Substitutions in a nanobody against a Leptospira adleri hemerythrin-like protein

The target is a hemerythrin-like domain-containing protein from Leptospira adleri.

Target sequence: MKNSSLNFAASRLRKSPERNVGLDSNISLKQGRNKDLDIGFYKNQHAEILNRLSEIENRLDFEISDNIEILSHELAGLSARLILHINMEENLVFPRVRDLIPSRGLSFHDEYVKKATNLKIAFKEYSSRWSLPSAILEREAEFRKETRWLIVSLRKLVKKEETEIYSVLEKGTKPV

Starting nanobody, numbered sequentially rather than by an antibody scheme: EVQLVESGGGLVQAGGSLRLSCVASGIDIEADFMAWYRQPPGNERDWVATIFGFYSKYADSVKGRFTVSRDNAKNTLYLQMNSLEPEDTATYYCWDDDNDIWGQGTLVTVSS

Backbone model:
């Protein structure tokens, strides 16, 4: 239950149903890339994360030592993107969706949020374990197995999130 | 048929140990988020532990006493419960988050 990790506040977005949507044009996304402020922006982040997962997955089909430098770079890039994305969701998206769904949907939403937080923690531990190329090269079989598990888990999470969580913001309240 | 079946519950004295099993059939649980929950008599269901890939997490109330594990060859999830206290008395449930399937539960009673 209690998460010892400190969740960072959102880096730039605002958005509670109780207060104004950010009406200031220089912060609002609805004037630029995404009319409905949060969801289009977050879906674009999903697409980027999924792209990076595919690039890393393709690297696993080849000799790790031949690709170790580019692979380490790709993992660091994924780490930066994924952690920021989940932190923004925890602070901005998940609370707003929670305010919009009927009581019968709260259990599903809260369990999803817990799963996303657990995956963030697992990814931080994963990134720490495999941060050095020498660690990867020493334990290649373990690295491949953990990396494939993580990729499968993230893909499942993104799909479930877009269909069950983001849809609430697109279509209003949708019970589960 | 897809099914989770818990076993290993029973009556145990405070300070004792039990190992619960959750056997999955009809699905392969190796890549799934799996969890143990418990429901004390007259109370709501509480999270106990989660195993996801090569990582596990525990509720504060059970840290250091309980261990979740998985035997992929037997397609079985375990909960090793040590240093049991009367407050651990509950029906324990296994949950496969990826398939949203619950077992039927196994009763653990810890007597003082």
């Amino acid at each position: 239950m209690k998460n010892s990790s400190l969740n960072f506040a959102a880096s730039r977005l605002r958005k509670s149903p109780e207060r104004n949507v950010g009406l200031d044009s220089n912060i609002s996304l609805k004037q630029g890339r995404n009319k409905d402020l949060d969801i289009g922006f977050y879906k674009n982040q999903h697409a980027e994360i999924l792209n990076r997962l595919s690039e890393i997955e393709n690297r696993l089909d080849f000799e790790i030592s031949d690709n170790i430098e580019i692979l380490s770079h790709e993992l660091a890039g994924l780490s930066a993107r994924l952690i920021l994305h989940i932190n923004m969701e925890e602070n901005l998206v998940f609370p707003r969706v929670r305010d919009l769904i009927p009581s019968r949907g709260l259990s599903f939403h809260d369990e999803y949020v817990k799963k996303a937080t657990n995956l963030k923690i697992a990814f931080k531990e994963y990134s720490s374990r495999w941060s050095l190329p020498s660690a990867i090269l020493e334990r290649e079989a373990e690295f491949r197995k953990e990396t494939r598990w993580l990729i499968v888990s993230l893909r499942k999470l993104v799909k479930k999130e877009e269909t069950e969580i983001y849809s609430v913001l697109e279509k209003g309240t949708k019970p589960v | 048929e897809v099914q989770l079946v818990e076993s290993g519950g029973g009556l145990v004295q405070a300070g004792g140990s039990l190992r619960l099993s959750c056997v999955a059939s009809g699905i392969d649980i190796e890549a799934d988020f799996m969890a143990w929950y418990r429901q004390p008599p007259g109370n709501e269901r509480d999270w106990v532990a989660t195993i996801f890939g090569f990582y596990s997490k525990y509720a504060d109330s059970v840290k250091g006493r309980f261990t979740v594990s998985r035997d992929n060859a037997k397609n079985t999830l375990y909960l090793q419960m040590n240093s049991l206290e009367p407050e651990d008395t509950a029906t324990y449930y296994c949950w496969d988050d990826d398939n949203d399937i619950w077992g039927q539960g196994t009763l653990v009673t810890v007597s003082s």

All structures and outcomes here are computed predictions, not experimental measurements.

With the starting nanobody as the template, the design each mutant is built from and compared with, is G53F likely to make the binder stickier toward the target?

Prediction: No, likely less sticky. Binder G53, in CDR2, just grazes target W149, and with phenylalanine there the model cannot place the nanobody reliably. Glycine takes up little room and allows unusual backbone angles, so the ring may crowd the site or strain the loop.

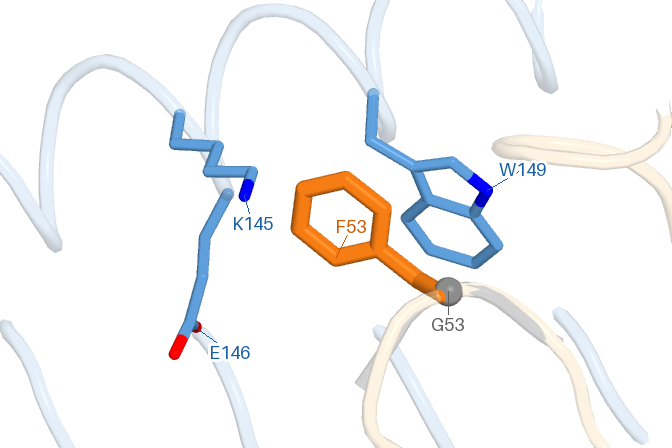
G53F overlaid on the template's pose near target K145, E146 and W149, with the old side chain gray, the new one orange and target residues blue. Here and below, any dashes link polar atoms that lie close in one sampled model; the description keeps to bonds found in a majority of the models.

Would the smaller substitution G53V help or hurt the interaction with the target?

Prediction: Hurt. The glycine's light touch on target W149 again gives way to an uncertain binding mode. Valine branches right beside the backbone, so it could cause the same trouble despite its modest size.

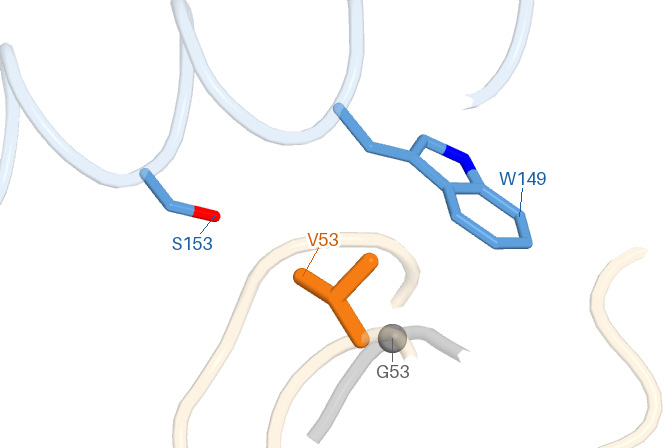
G53V beside target W149 and S153.

Does F33K, in CDR1, strengthen how the binder holds onto the target?

Prediction: No, binding gets weaker. Binder F33 rests against target K115, L119 and W149, whereas the mutant has no dependable pose. Lysine probably fills this largely nonpolar space less well than a flat ring, and it brings a positive charge toward target K115.

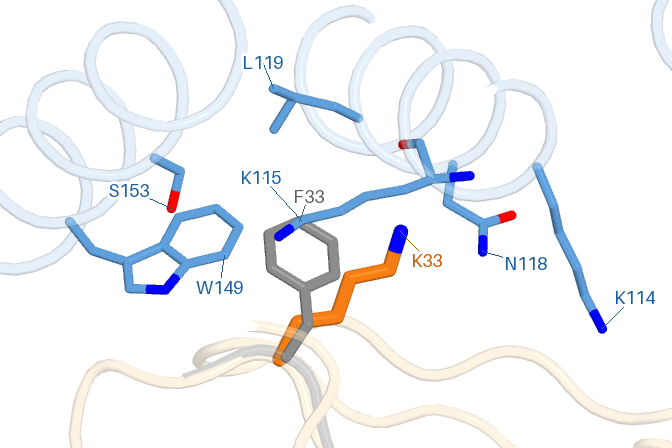
F33K overlaid on the template's pose, with target K114, K115, N118, L119, W149 and S153.

Would you expect K57R, in CDR2, to help this binder engage the target?

Prediction: No, engagement seems about the same. Binder K57 forms a hydrogen bond with target N118, while arginine only brushes target N118 and I121. Losing that bond at no evident cost suggests it contributes little. The template keeps its lysine.

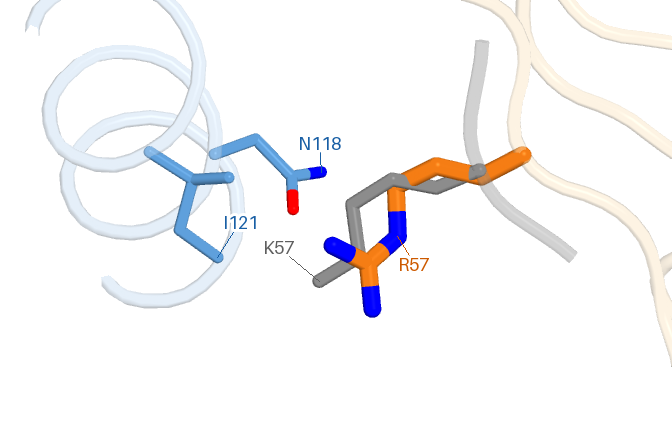
K57R beside target N118 and I121.

Does Y55L make this nanobody a better binder?

Prediction: No, a worse one. Binder Y55, in CDR2, lies against target A122, E125, Y126 and W149 and forms a hydrogen bond with target E146. The leucine mutant cannot be positioned with confidence. Leucine offers neither the broad ring nor the hydroxyl, and either loss could matter.

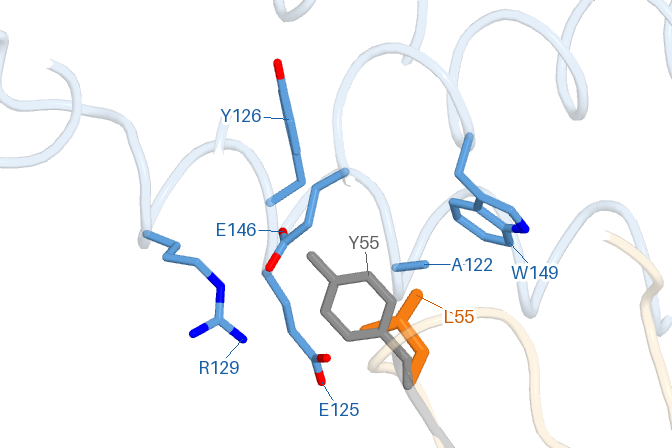
Y55L overlaid on the template's pose, with target A122, E125, Y126, R129, E146 and W149.

Assuming the D98K mutant were built, would it beat the template at binding the target?

Prediction: Probably not; it would fall short. Binder D98, in CDR3, makes salt bridges with target K115 and K156. Reversing its charge leaves the pose unresolved, plausibly because attraction to those lysines turns into repulsion.

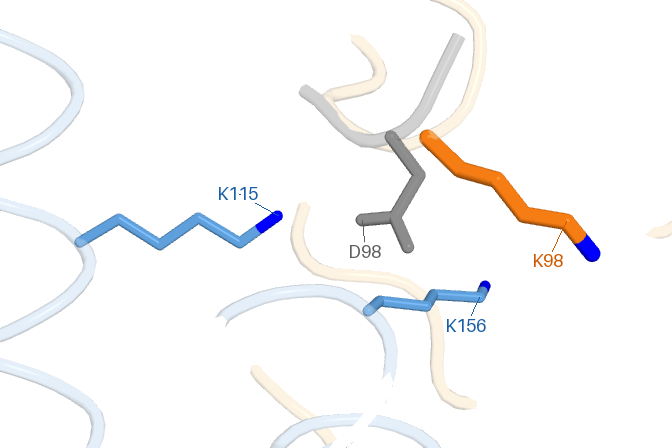
D98K overlaid on the template's pose, with target K115 and K156.

Is F33I likely to make the binder stickier toward the target?

Prediction: No, likely far less sticky. No trustworthy arrangement replaces the phenylalanine's contacts with target K115, L119 and W149. Since uncharged isoleucine fares badly as well as lysine, the position appears to need the ring's size and shape, and hydrophobicity alone is not enough.

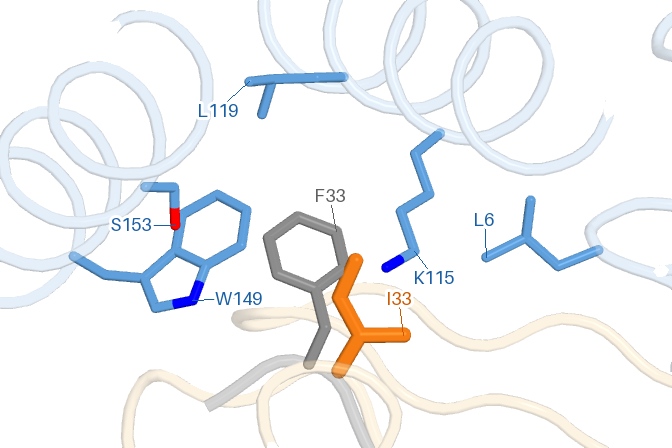
F33I with target L6, K115, L119, W149 and S153.

Would T50Q, in CDR2, help or hurt the interaction with the target?

Prediction: Hurt. Binder T50 makes only glancing contact with target N118, and the mutant's placement is uncertain. So faint a contact does not explain the loss, though the longer glutamine may be hard to accommodate.

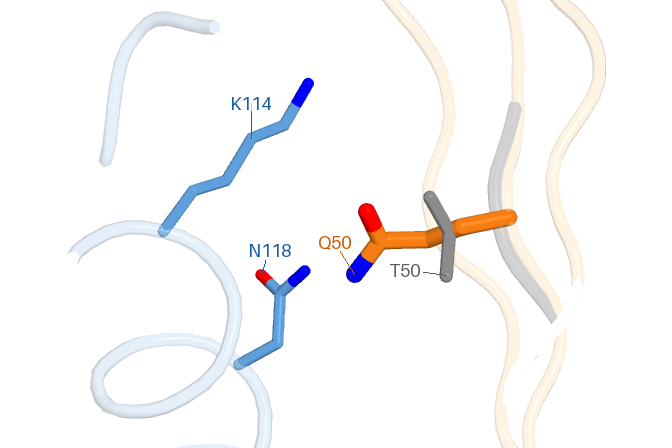
T50Q overlaid on the template's pose, with target K114 and N118.

Does K57D strengthen how the binder holds onto the target?

Prediction: No, binding gets weaker. The lysine's hydrogen bond to target N118 goes, and no convincing pose emerges. Arginine gave up the same bond without penalty, so the negative charge is the likelier problem.

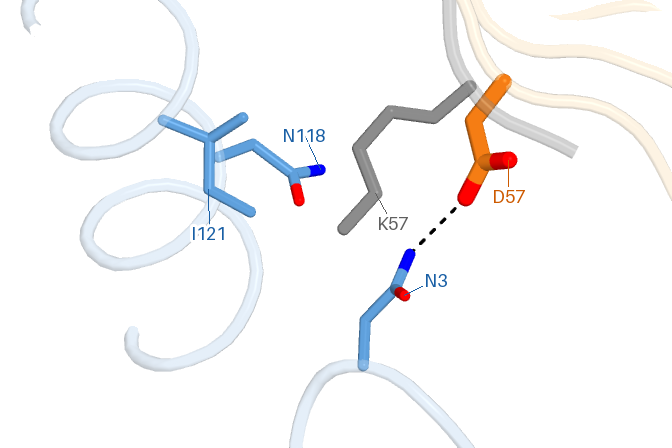
K57D with target N3, N118 and I121.

Would you expect A31Y, in CDR1, to help this binder engage the target?

Prediction: Yes, it should help. Binder A31 meets target W149 through a backbone hydrogen bond. Tyrosine instead settles against target W149 and V152 and makes a backbone hydrogen bond with target K156. The pose shifts, costing the salt bridge from binder E30 to target K145 and the hydrogen bond from binder Y37 to target E111. Covering nonpolar surface with a ring seems to outweigh those losses. The A31Y mutant becomes the template.

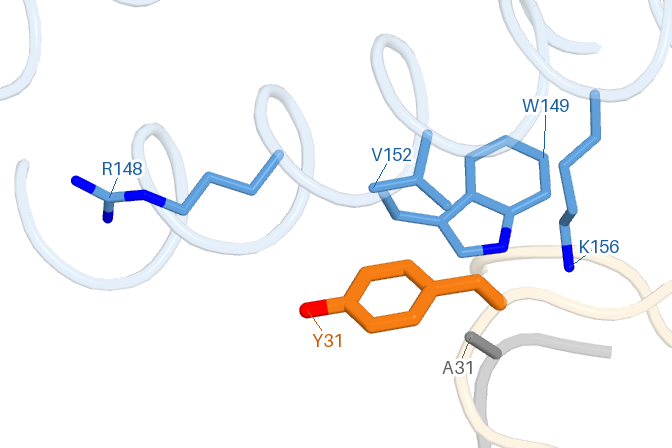
A31Y with target R148, W149, V152 and K156.

Does G53R make the new template a better binder?

Prediction: No, a much worse one. Binder G53 still only skims target W149, and with arginine the model finds no reliable way to seat the nanobody. A long, charged side chain would aggravate any shortage of room here.

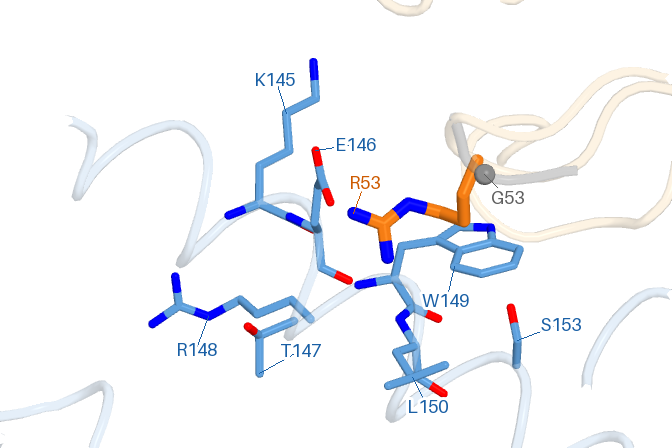
G53R overlaid on the template's pose, with target K145, E146, W149 and neighboring residues.

Assuming the G53A mutant were built, would it beat the template at binding the target?

Prediction: Probably not; it would fall short. Alanine makes fuller contact with target W149 than glycine does, but the nanobody moves. Binder F52 gains contact with target L119 and binder Y55 with target N118, while binder F54 leaves target K145 and Y55 leaves target E125. Even a methyl group appears to disturb how CDR2 sits, so a closer local contact need not improve the whole interface.

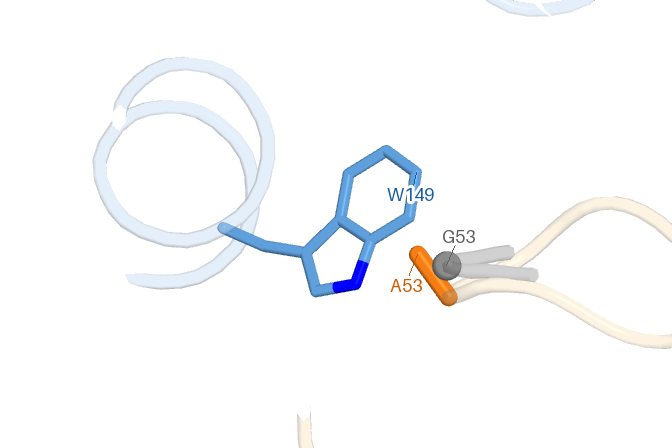
G53A beside target W149, with the template overlaid on the mutant's pose.

Is Y55K likely to make the binder stickier toward the target?

Prediction: No, likely less sticky. In this template binder Y55 leans on target E125, and lysine keeps that contact and adds a salt bridge to it. The pose shifts, bringing binder F33 against target W149 but breaking the backbone hydrogen bond between binder Y31 and target K156. Taken with Y55L, this suggests that tyrosine's shape matters more here than a new charge pair.

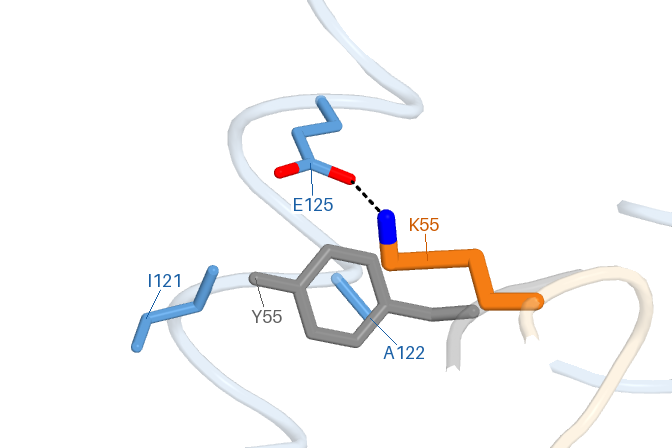
Y55K with target I121, A122 and E125.

Would K57N help or hurt the interaction with the target?

Prediction: Help. Asparagine gives up the lysine's hydrogen bond to target N118 and only lightly touches target N118 and I121. As the pose shifts, binder E30 comes against target W149, and binder Y31 against target S153 and K156. Y31 loses its backbone hydrogen bond to K156, and binder F52 parts from target N118.

The contacts at position 57 do not explain the gain by themselves. A short, neutral side chain may let CDR1 settle more favorably, a reading consistent with the results for long arginine and charged aspartate, although those were tested on the starting design. The template is now A31Y/K57N.

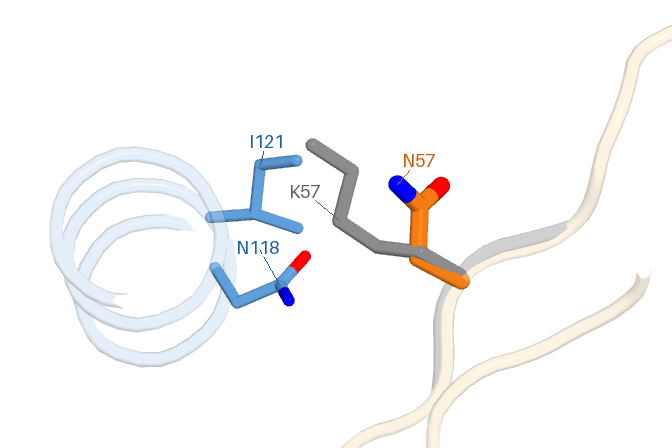
K57N beside target N118 and I121, with the previous template overlaid on the mutant's pose.

Does F52W, in CDR2, strengthen how the binder holds onto the target?

Prediction: Yes, it strengthens binding. Binder F52 now sits among target L119, W149, S153 and L157. Tryptophan keeps all of these and also reaches target A122 and L150, so its larger ring system probably fills this mostly hydrophobic pocket more completely. Elsewhere, binder N57 closes on target I121, and binder D97 is no longer near the like charge of target E111. The template becomes A31Y/F52W/K57N.

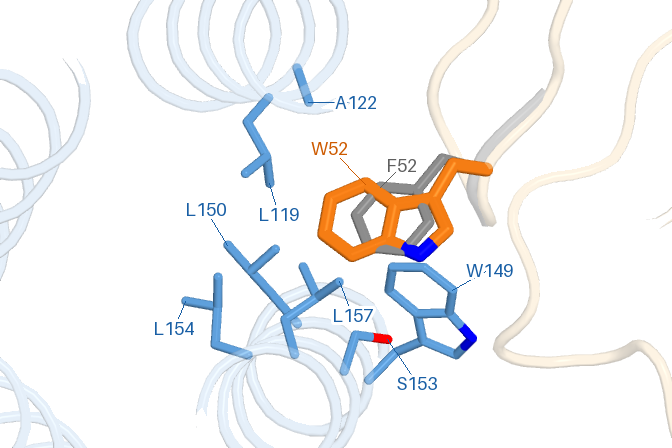
F52W with target L119, A122, W149, L150, S153, L154 and L157.

On this template, would you expect G53R to help the binder engage the target?

Prediction: No, it should greatly hinder engagement. Binder G53 remains in faint contact with target W149, and arginine once more leaves the pose undetermined. The substitutions at 52 and 57 do not seem to have made room for it.

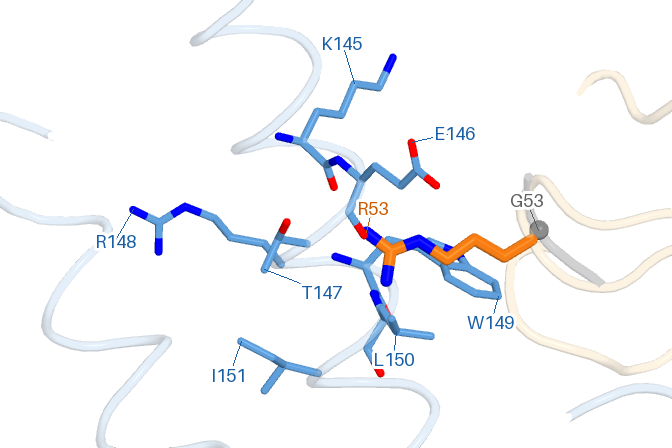
G53R overlaid on the template's pose, with target K145 through I151.

Does W52T make this nanobody a better binder?

Prediction: No, a far worse one. Threonine retains contact with target W149 but loses target L119, A122, L150, S153 and L157. Binder E30 also leaves target W149, and binder Y31 leaves target S153 and K156. New salt bridges, from binder D97 to target K160 and from binder D98 to target K156, do not compensate. The progression from threonine through phenylalanine to tryptophan suggests that filling this pocket is central to the interface.

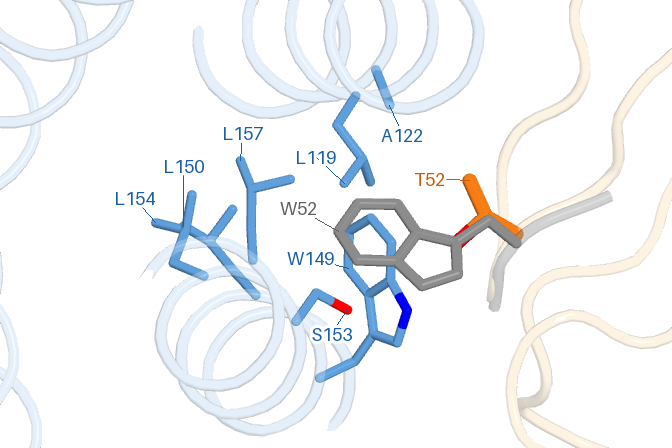
W52T with target L119, A122, W149, L150, S153, L154 and L157.

The best design overall is A31Y/F52W/K57N, which has a confidently modelled interface and is predicted to bind far better than the starting nanobody.

Final sequence: EVQLVESGGGLVQAGGSLRLSCVASGIDIEYDFMAWYRQPPGNERDWVATIWGFYSNYADSVKGRFTVSRDNAKNTLYLQMNSLEPEDTATYYCWDDDNDIWGQGTLVTVSS

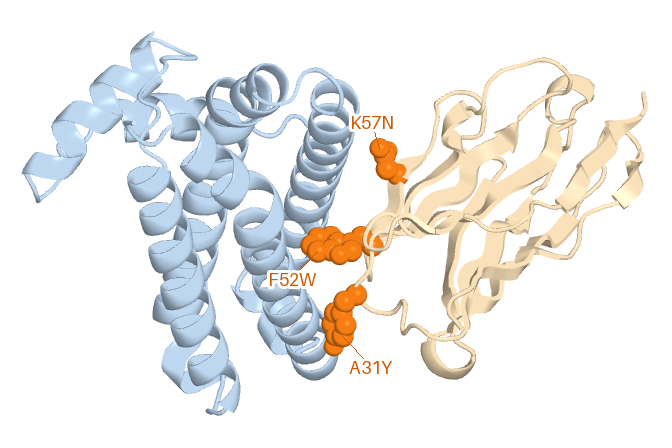
The whole final complex, with the target pale blue, the binder pale orange and the side chains that differ from the start as orange spheres.

The predictions favor a binder that sets aromatic side chains against the target's helices around W149. Binder position 52 does best with tryptophan, spanning target L119, A122, W149, L150, S153 and L157. Position 31 favors tyrosine, which covers target W149, V152, S153 and K156. Position 33 prefers phenylalanine, finally lying against target K115, N118, L119 and L157. Position 55 prefers tyrosine, which contacts target A122, E125, Y126 and W149 and forms a hydrogen bond with target E146. Binder F54 adds a further ring against target K145, E146 and W149, though no mutant tests it.

Around these rings, the predictions favor glycine at binder position 53, compact threonine at 50 beside target N118, and short, neutral asparagine at 57 beside target I121. They also favor an acidic residue at 98, which pairs with target K115 and makes a backbone hydrogen bond with target K160. They argue against adding a side chain at 53, a negative charge at 57 or a positive charge at 98, and against giving up the rings at 33, 52 or 55, even in exchange for a salt bridge.